Binder substitutions against 2-C-methyl-D-erythritol 2,4-cyclodiphosphate synthase

A helical tyrosine, flanked by isoleucines and polar loop residues, marks this site on bacterial 2-C-methyl-D-erythritol 2,4-cyclodiphosphate synthase. The binder is a 67-residue minibinder. All structures and effects on binding here are computed, and none has been tested by experiment.

Target sequence: MIRVGIGYDLHRLKKNCRLIIGGIEINSEFGAYSHSDGDCLLHALVDAMLGAAGLGDIGEYFPDTDERFRNVGSSFFVTKTLDLINKNGFKIINMDATILLERPKLVNYKQIIKKNIANLLNISEHLVNIKAKTNEKIGEIGESLAIASYVVVLLEG

Starting binder: QRRYRKYTREEIEEAYEEALEEYREEHGGDAENFDEVQFYQAFVKFGGRPPDEDELEIMLELLRERQ

The predicted pose of the binder on its target:
Amino acid sequence: MIRVGIGYDLHRLKKNCRLIIGGIEINSEFGAYSHSDGDCLLHALVDAMLGAAGLGDIGEYFPDTDERFRNVGSSFFVTKTLDLINKNGFKIINMDATILLERPKLVNYKQIIKKNIANLLNISEHLVNIKAKTNEKIGEIGESLAIASYVVVLLEG
Amino acid sequence: QRRYRKYTREEIEEAYEEALEEYREEHGGDAENFDEVQFYQAFVKFGGRPPDEDELEIMLELLRERQ
């Protein structure tokens, strides 16, 4: 049986914060302000995986108020979620992602991000797709005040 | 004092060789899985910052030439 999940996450951008996307630190003046590493792409991925499995959302498993997860890298959440969906008899078919970020340009980083995510999920690289878009200088994303990600995941099981 | 300069190609080549050597030591001499992600992470560790676009382009060129 084929199942679909969608995930979404957004983080405020601030000066002197690290910008981590898909487990990869990006060279940038501004980064995500968060109690975690602020990786909205990996957060959206976890959210999508849980959704496709019918297991809820990221906040049910990795709440911001749980101090066990303070300063834990988002790759840990992905790995734990992969284990959980595998235990429930699911495996990943593919994923597609859109990153909304005005600056910096991500074109040169997409290959590394894609490869890192494929490694985290233990799937072939061609099953991971990454798209990057600006918001045409409109709104919080367009003014470089926020980064957002959408992820869609297909599972089978 | 803070550094604001880009790494030269020669410095990035040196970083590649050091990263590859460290990877082999951690993996019993095997470098089969040393790829762009492994090199990228080593660059961040070695340099204390992520590479910029120009530096990343050089890193990817080196991987293609040596693999």
């Amino acid at each position: 049986m084929i199942r679909v999940g969608i995930g979404y996450d957004l983080h405020r951008l601030k000066k002197n914060c690290r910008l981590i996307i898909g487990g990869i630190e990006i060279n940038s003046e501004f980064g995500a302000y968060s109690h975690s590493d602020g990786d909205c792409l990996l957060h959206a991925l976890v959210d999508a995986m849980l959704g496709a499995a019918g297991l809820g959302d990221i906040g049910e498993y990795f709440p911001d108020t749980d101090e066990r997860f303070r300063n834990v890298g988002s790759s840990f959440f992905v790995t734990k979620t992969l284990d959980l969906i595998n235990k429930n008899g699911f495996k990943i078919i593919n994923m597609d992602a859109t990153i909304l970020l005005e600056r910096p340009k991500l074109v040169n980083y997409k290959q590394i991000i894609k490869k890192n995510i494929a490694n985290l999920l233990n799937i072939s690289e061609h099953l991971v797709n990454i798209k990057a878009k600006t918001n045409e200088k409109i709104g919080e994303i367009g003014e470089s005040l926020a980064i957002a990600s959408y992820v869609v995941v297909l599972l089978e099981g | 004092q803070r550094r604001y300069r880009k790494y030269t190609r020669e410095e990035i080549e040196e970083a590649y060789e050091e990263a590859l050597e460290e990877y082999r030591e951690e993996h019993g001499g095997d470098a089969e899985n040393f790829d762009e992600v492994q090199f990228y992470q080593a660059f961040v560790k070695f340099g204390g910052r992520p590479p910029d676009e120009d530096e990343l382009e050089i890193m990817l060129e080196l991987l293609r030439e040596r693999q």

Initially, binder Y40 in helix 2 rests against target I24, Y109 and I112. The binder loop carrying P50 and P51 runs past target E25, I26 and N27, and binder L56 in helix 3 meets target N108 and Y109. Every substitution is made in the binder, and each design is compared with the baseline, the best design up to that point.

Problem. What do D35E and P51A, both in loops, do to the starting design?

Solution. The pair is predicted to be neutral, and the baseline stays. The longer E35 forms a salt bridge with target K115, which D35 only grazes. A51 retains the hydrogen bond to target Y109, which uses the binder's backbone and so needs no proline ring.

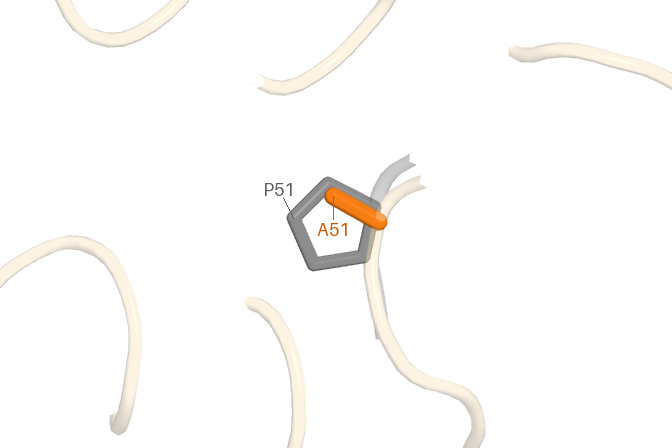
P51A, with no target residue near enough to draw; close-ups show the old side chain in gray, the new in orange and target residues in blue. Each close-up shows one of several predicted models, with close polar atoms joined by dashes; only those that persist from model to model count as bonds in the text.

Problem. How does E36D in helix 2 fare together with P51I?

Solution. The design ranks worse. In the baseline, E36 hydrogen-bonds to target Q111 and lies against target I112, while P51 bonds to target Y109. The variant cannot be placed reliably, so its contacts are unknown. A shorter acid or a branched loop residue could be responsible.

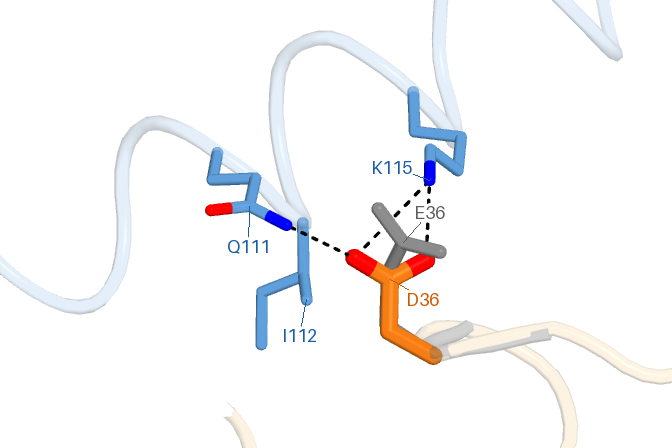
E36D beside target Q111, I112 and K115.

Problem. What follows from E18K in helix 1 and V44K in helix 2?

Solution. Predicted binding is improved, and this becomes the baseline. V44 hardly reaches target E25, whereas K44 lies along it and forms a salt bridge, despite the nearby positive charge of target R18. Binder D52 and E53 also gain contacts with target N27 and N108, respectively. Position 18 makes no lasting contact either way, so the salt bridge is a plausible cause, though the pair is not separated.

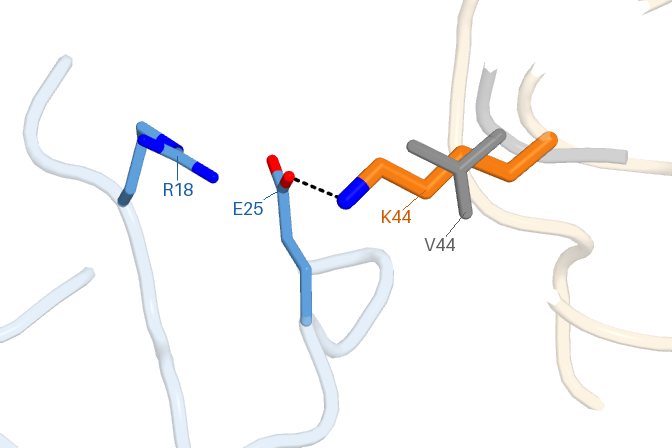
V44K with target R18 and E25.

Problem. What happens with P50D alone, in the binder loop?

Solution. There is a large predicted loss. P50 nestles against target E25, I26 and N27, with its backbone hydrogen-bonded to N27, while the variant has no dependable bound model. Aspartate probably gives up both the ring's fit and its rigidity, and may also repel target E25.

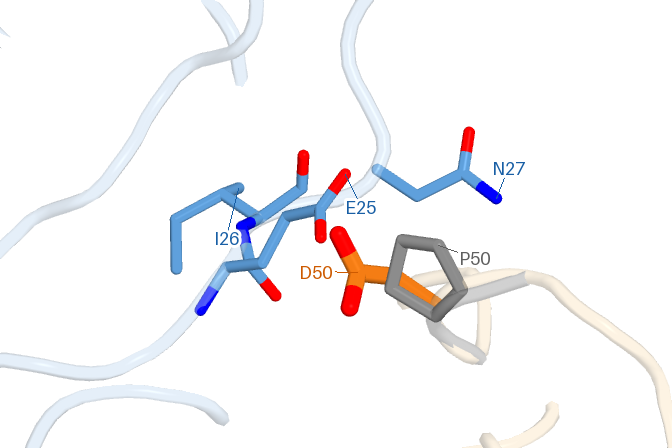
P50D overlaid on the earlier design's pose, with target E25, I26 and N27.

Problem. How do Q38S in helix 2 and L62V in helix 3 compare with the baseline?

Solution. Together they are predicted to be beneficial, and both are carried forward. Neither position touches the target consistently, before or after. Elsewhere, binder D35 loses a salt bridge to target K115, and binder E53 packs less against target N108. The contacts do not explain the gain.

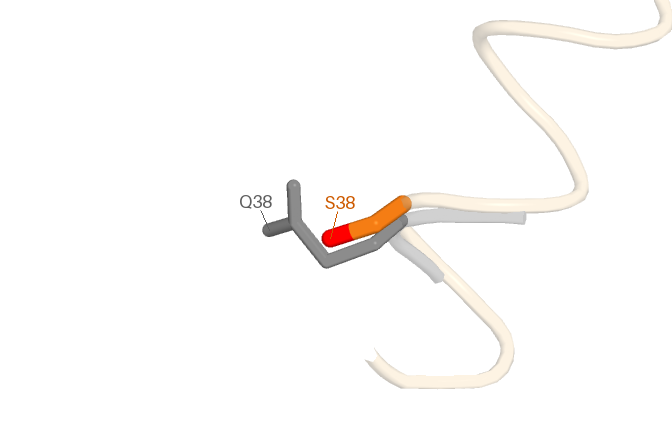
Q38S, with no target residue close enough to draw.

Problem. What is the effect of Y40Q in helix 2 with L60D in helix 3?

Solution. Predicted binding is greatly reduced, and the variant's position on the target is uncertain. Y40 covers target I24, Y109 and I112, and L60 leans on target Q111 and I112. Polar replacements probably suit this largely nonpolar patch poorly, although the blame cannot be divided between them.

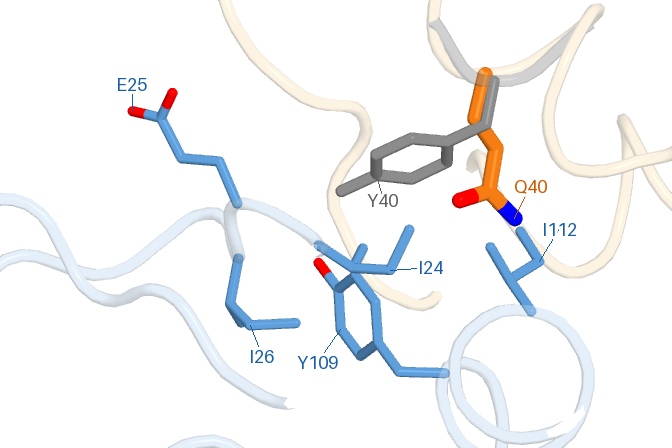
Y40Q laid onto the earlier design's pose, with target I24, E25, I26, Y109 and I112.

Problem. How does Y40F fare with the loop substitution R49I?

Solution. This design ranks worse. F40 preserves the packing against target I24, Y109 and I112 but, lacking a hydroxyl, loses the hydrogen bond to the backbone of target E25. Position 49 only brushes target N27 in either form. The missing bond is a likely cause, though R49I may contribute.

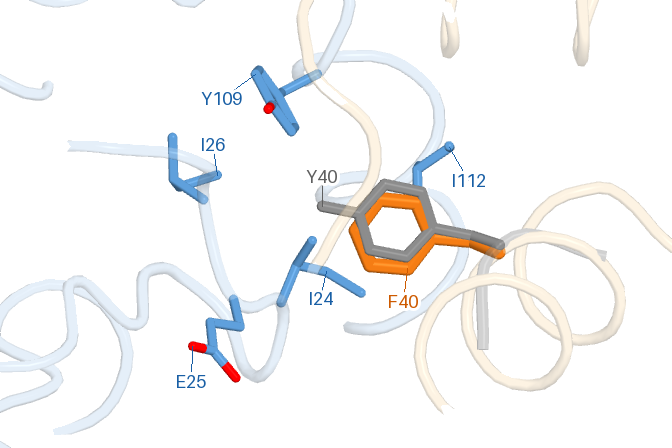
Y40F among target I24, E25, I26, Y109 and I112.

Problem. What does P50S do by itself?

Solution. It is predicted to be deleterious. S50 keeps the contact and backbone bond with target N27 and adds a hydrogen bond to the backbone of target E25, but no longer packs against E25 or I26. Even new bonds from binder E53 to target V107 and N108 do not compensate. As with aspartate, the loss of proline's shape and stiffness seems costly.

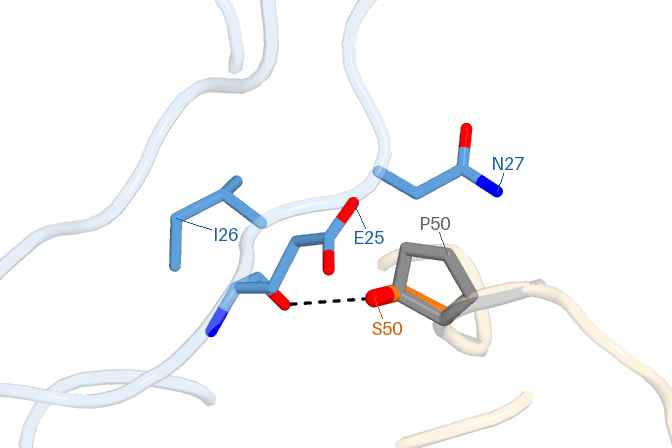
P50S next to target E25, I26 and N27.

Problem. What comes of combining E36L with the loop substitution D52Q?

Solution. The result is a predicted loss. L36 touches target Q111 and I112, but cannot hydrogen-bond to Q111 and no longer meets target K115. Q52 only skims target N27, where D52 sits snugly. Binder E53 loses its backbone bond to target N108, while binder E57 gains a bond to that residue. Either substitution could account for the result.

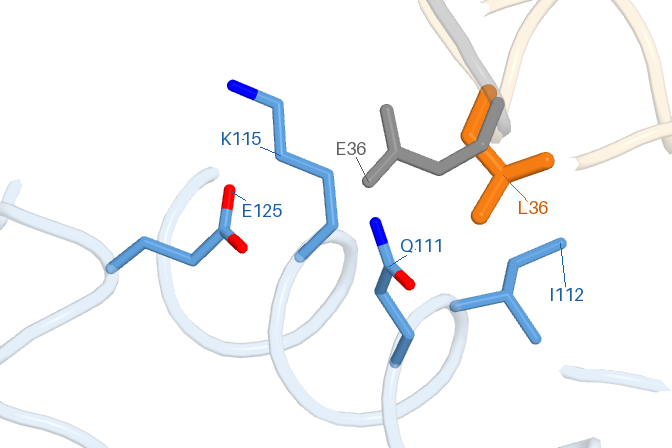
E36L with target Q111, I112, K115 and E125.

Problem. Where do E36W and P51S leave the design?

Solution. It ranks far worse, and no trustworthy bound arrangement emerges. Tryptophan may be too bulky for the place E36 occupies among target Q111, I112 and K115. Serine may also loosen the loop that bonds to target Y109. Both explanations remain conjecture.

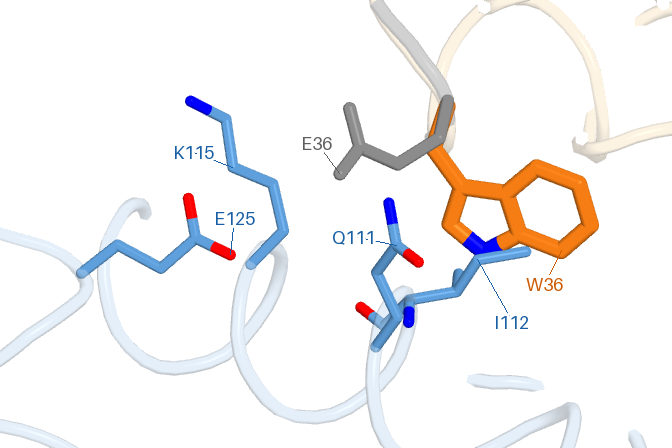
E36W superimposed on the earlier design's pose, with target Q111, I112, K115 and E125.

Problem. What results from Y4M, near the binder's N-terminus, and E57A in helix 3?

Solution. Predicted binding is essentially unchanged, so the baseline is kept. M4 gives up the contact Y4 makes with target N27. Position 57 remains at the fringe of target N108, against which binder E53 now packs. These side chains appear peripheral, unless their effects cancel.

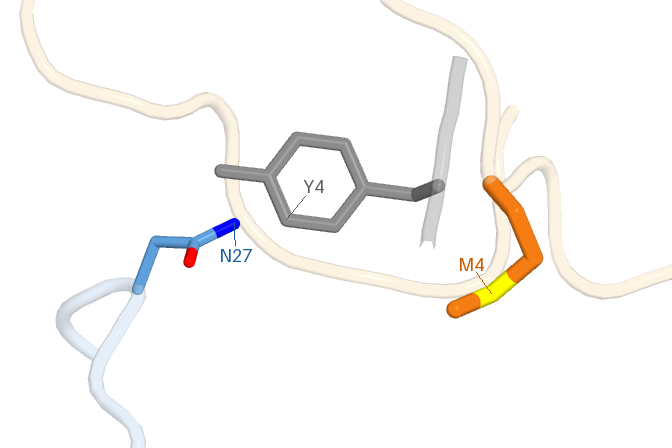
Y4M near target N27.

Problem. How do the N-terminal Q1N and the helix 3 substitution L56W perform?

Solution. Predicted binding is reduced. Position 1 stays clear of the target. Like leucine, W56 contacts target N108, Y109 and I112, and it adds a hydrogen bond to the N108 backbone. However, binder E36 loses its bond to target Q111, as it and binder D35 form salt bridges with target K115. The large ring may be displacing helix 2, though its effect is not isolated.

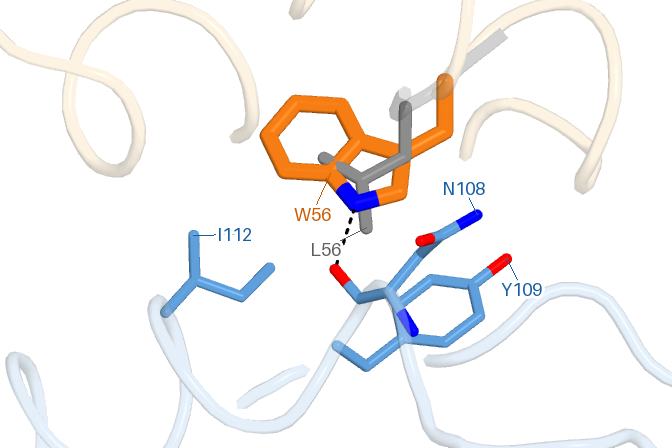
L56W against target N108, Y109 and I112.

Problem. What is the outcome of D52N alone?

Solution. The substitution is predicted to be deleterious. Both residues rest against target N27, so the contacts offer no explanation. Because the two are nearly the same size, the negative charge may be what matters, perhaps by stabilizing the start of binder helix 3.

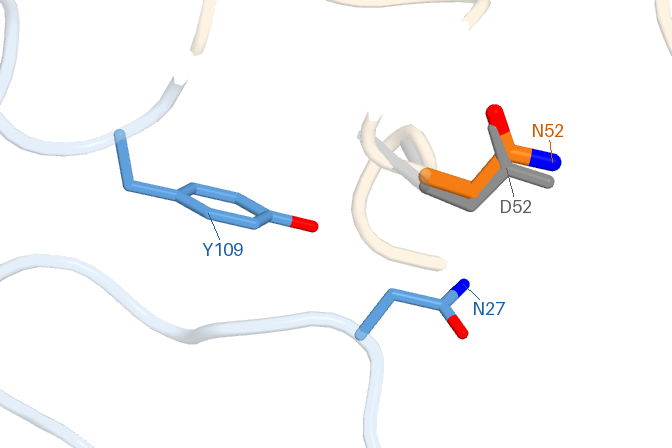
D52N with target N27 and Y109.

Problem. How does E36D behave when paired with R49H?

Solution. A large predicted loss follows. D36 still touches target I112 and, along with binder D35, forms a salt bridge to target K115, but the hydrogen bond to target Q111 disappears. H49, like arginine, has only glancing contact with target N27. The lost bond may contribute, but the contacts hardly explain so steep a drop.

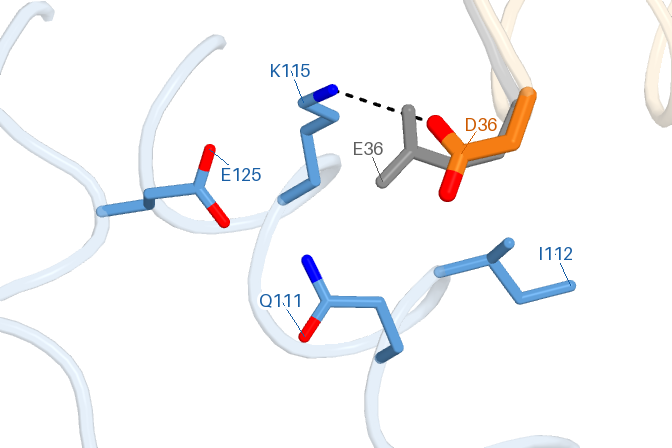
E36D amid target Q111, I112, K115 and E125.

Problem. What do D35R and E57I do together?

Solution. They rank far worse than the baseline. D35 lies against target K115, whereas R35 loses steady contact with the target, plausibly through repulsion between positive charges. I57 settles against target N108, but the hydrogen bonds from binder E36 to target Q111 and from binder E53 to target N108 vanish. Either substitution could be disturbing the fit.

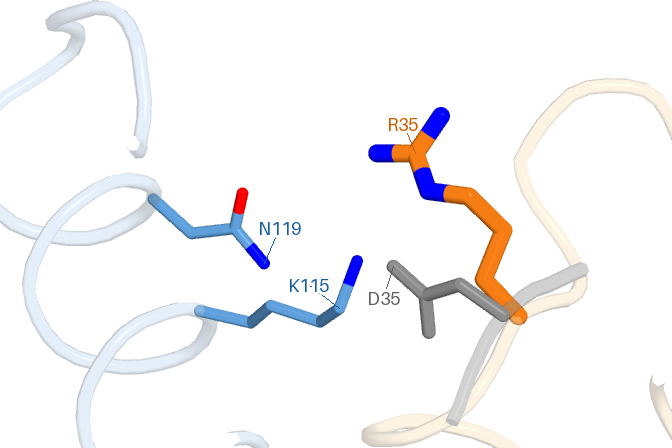
D35R near target K115 and N119.

Problem. What does E36D do with no accompanying substitution?

Solution. Predicted binding is reduced. D36 keeps the bond to target Q111 and the contact with target I112, and trades packing against target K115 for a salt bridge. Binder D35 pairs with that lysine too. These contacts look favorable and do not explain the loss. Glutamate's extra length or greater helix propensity may matter, and added salt bridges here do not guarantee a predicted gain.

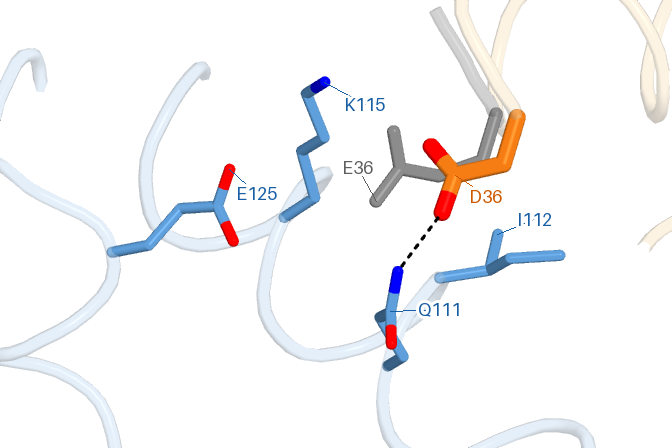
E36D alongside target Q111, I112, K115 and E125.

Problem. What is the effect of L56A on its own?

Solution. It brings a predicted gain and becomes the baseline. A56 still touches target N108 and Y109, though it no longer reaches target I112. Binder E53 gains a backbone hydrogen bond to Y109, and binder E57 now rests on N108. The small side chain probably lets helix 3 sit closer, which fits the poorer showing of the tryptophan design.

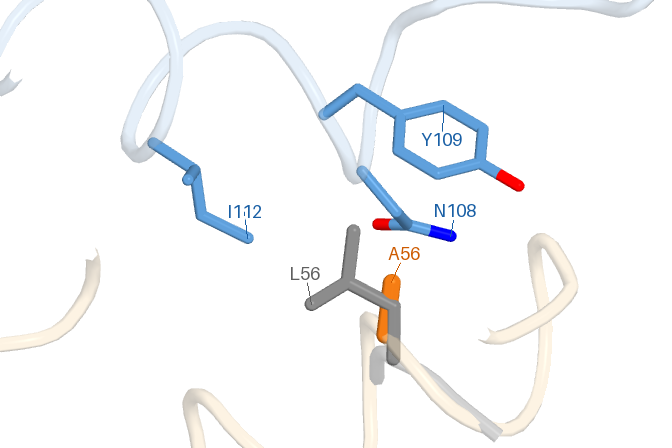
L56A with target N108, Y109 and I112.

This last baseline is the best design overall. It carries E18K, Q38S, V44K, L56A and L62V, ranks far better than the start and has a confidently modeled interface.

Final binder: QRRYRKYTREEIEEAYEKALEEYREEHGGDAENFDEVSFYQAFKKFGGRPPDEDEAEIMLEVLRERQ

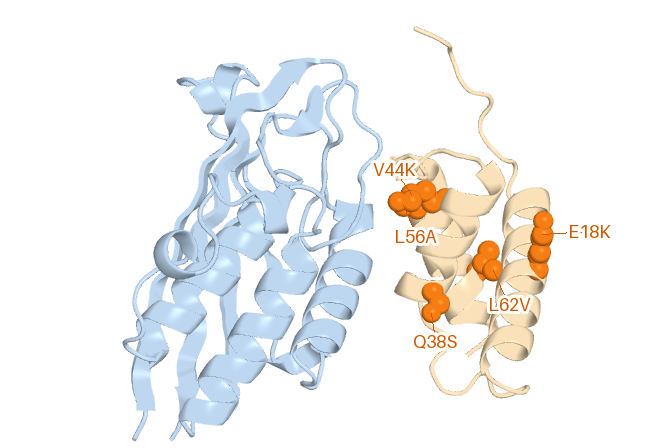
The final complex, with the target in pale blue, the binder in pale orange and side chains that differ from the start as orange spheres.

The predictions favor a binder that covers target I24, Y109 and I112 with tyrosine at position 40, whose hydroxyl reaches the backbone of target E25, supported by leucine at 60. Along target E25 to N27, they favor proline at 50 and aspartate at 52, with the backbone at 51 bonded to target Y109. Glutamate at 36 suits target Q111, I112 and K115, and a small alanine at 56 suits target N108 and Y109. Lysine at 44 opposite target E25, and an acid at 35 beside target K115, are supported only by paired substitutions.

Single substitutions argue against replacing P50 with serine or aspartate, shortening E36 or neutralizing D52. Less directly, the predictions disfavor polar replacements at 40 and 60, tryptophan at 36 or 56, and a positive charge at 35. Overall, they reward a close fit more consistently than extra hydrogen bonds or salt bridges.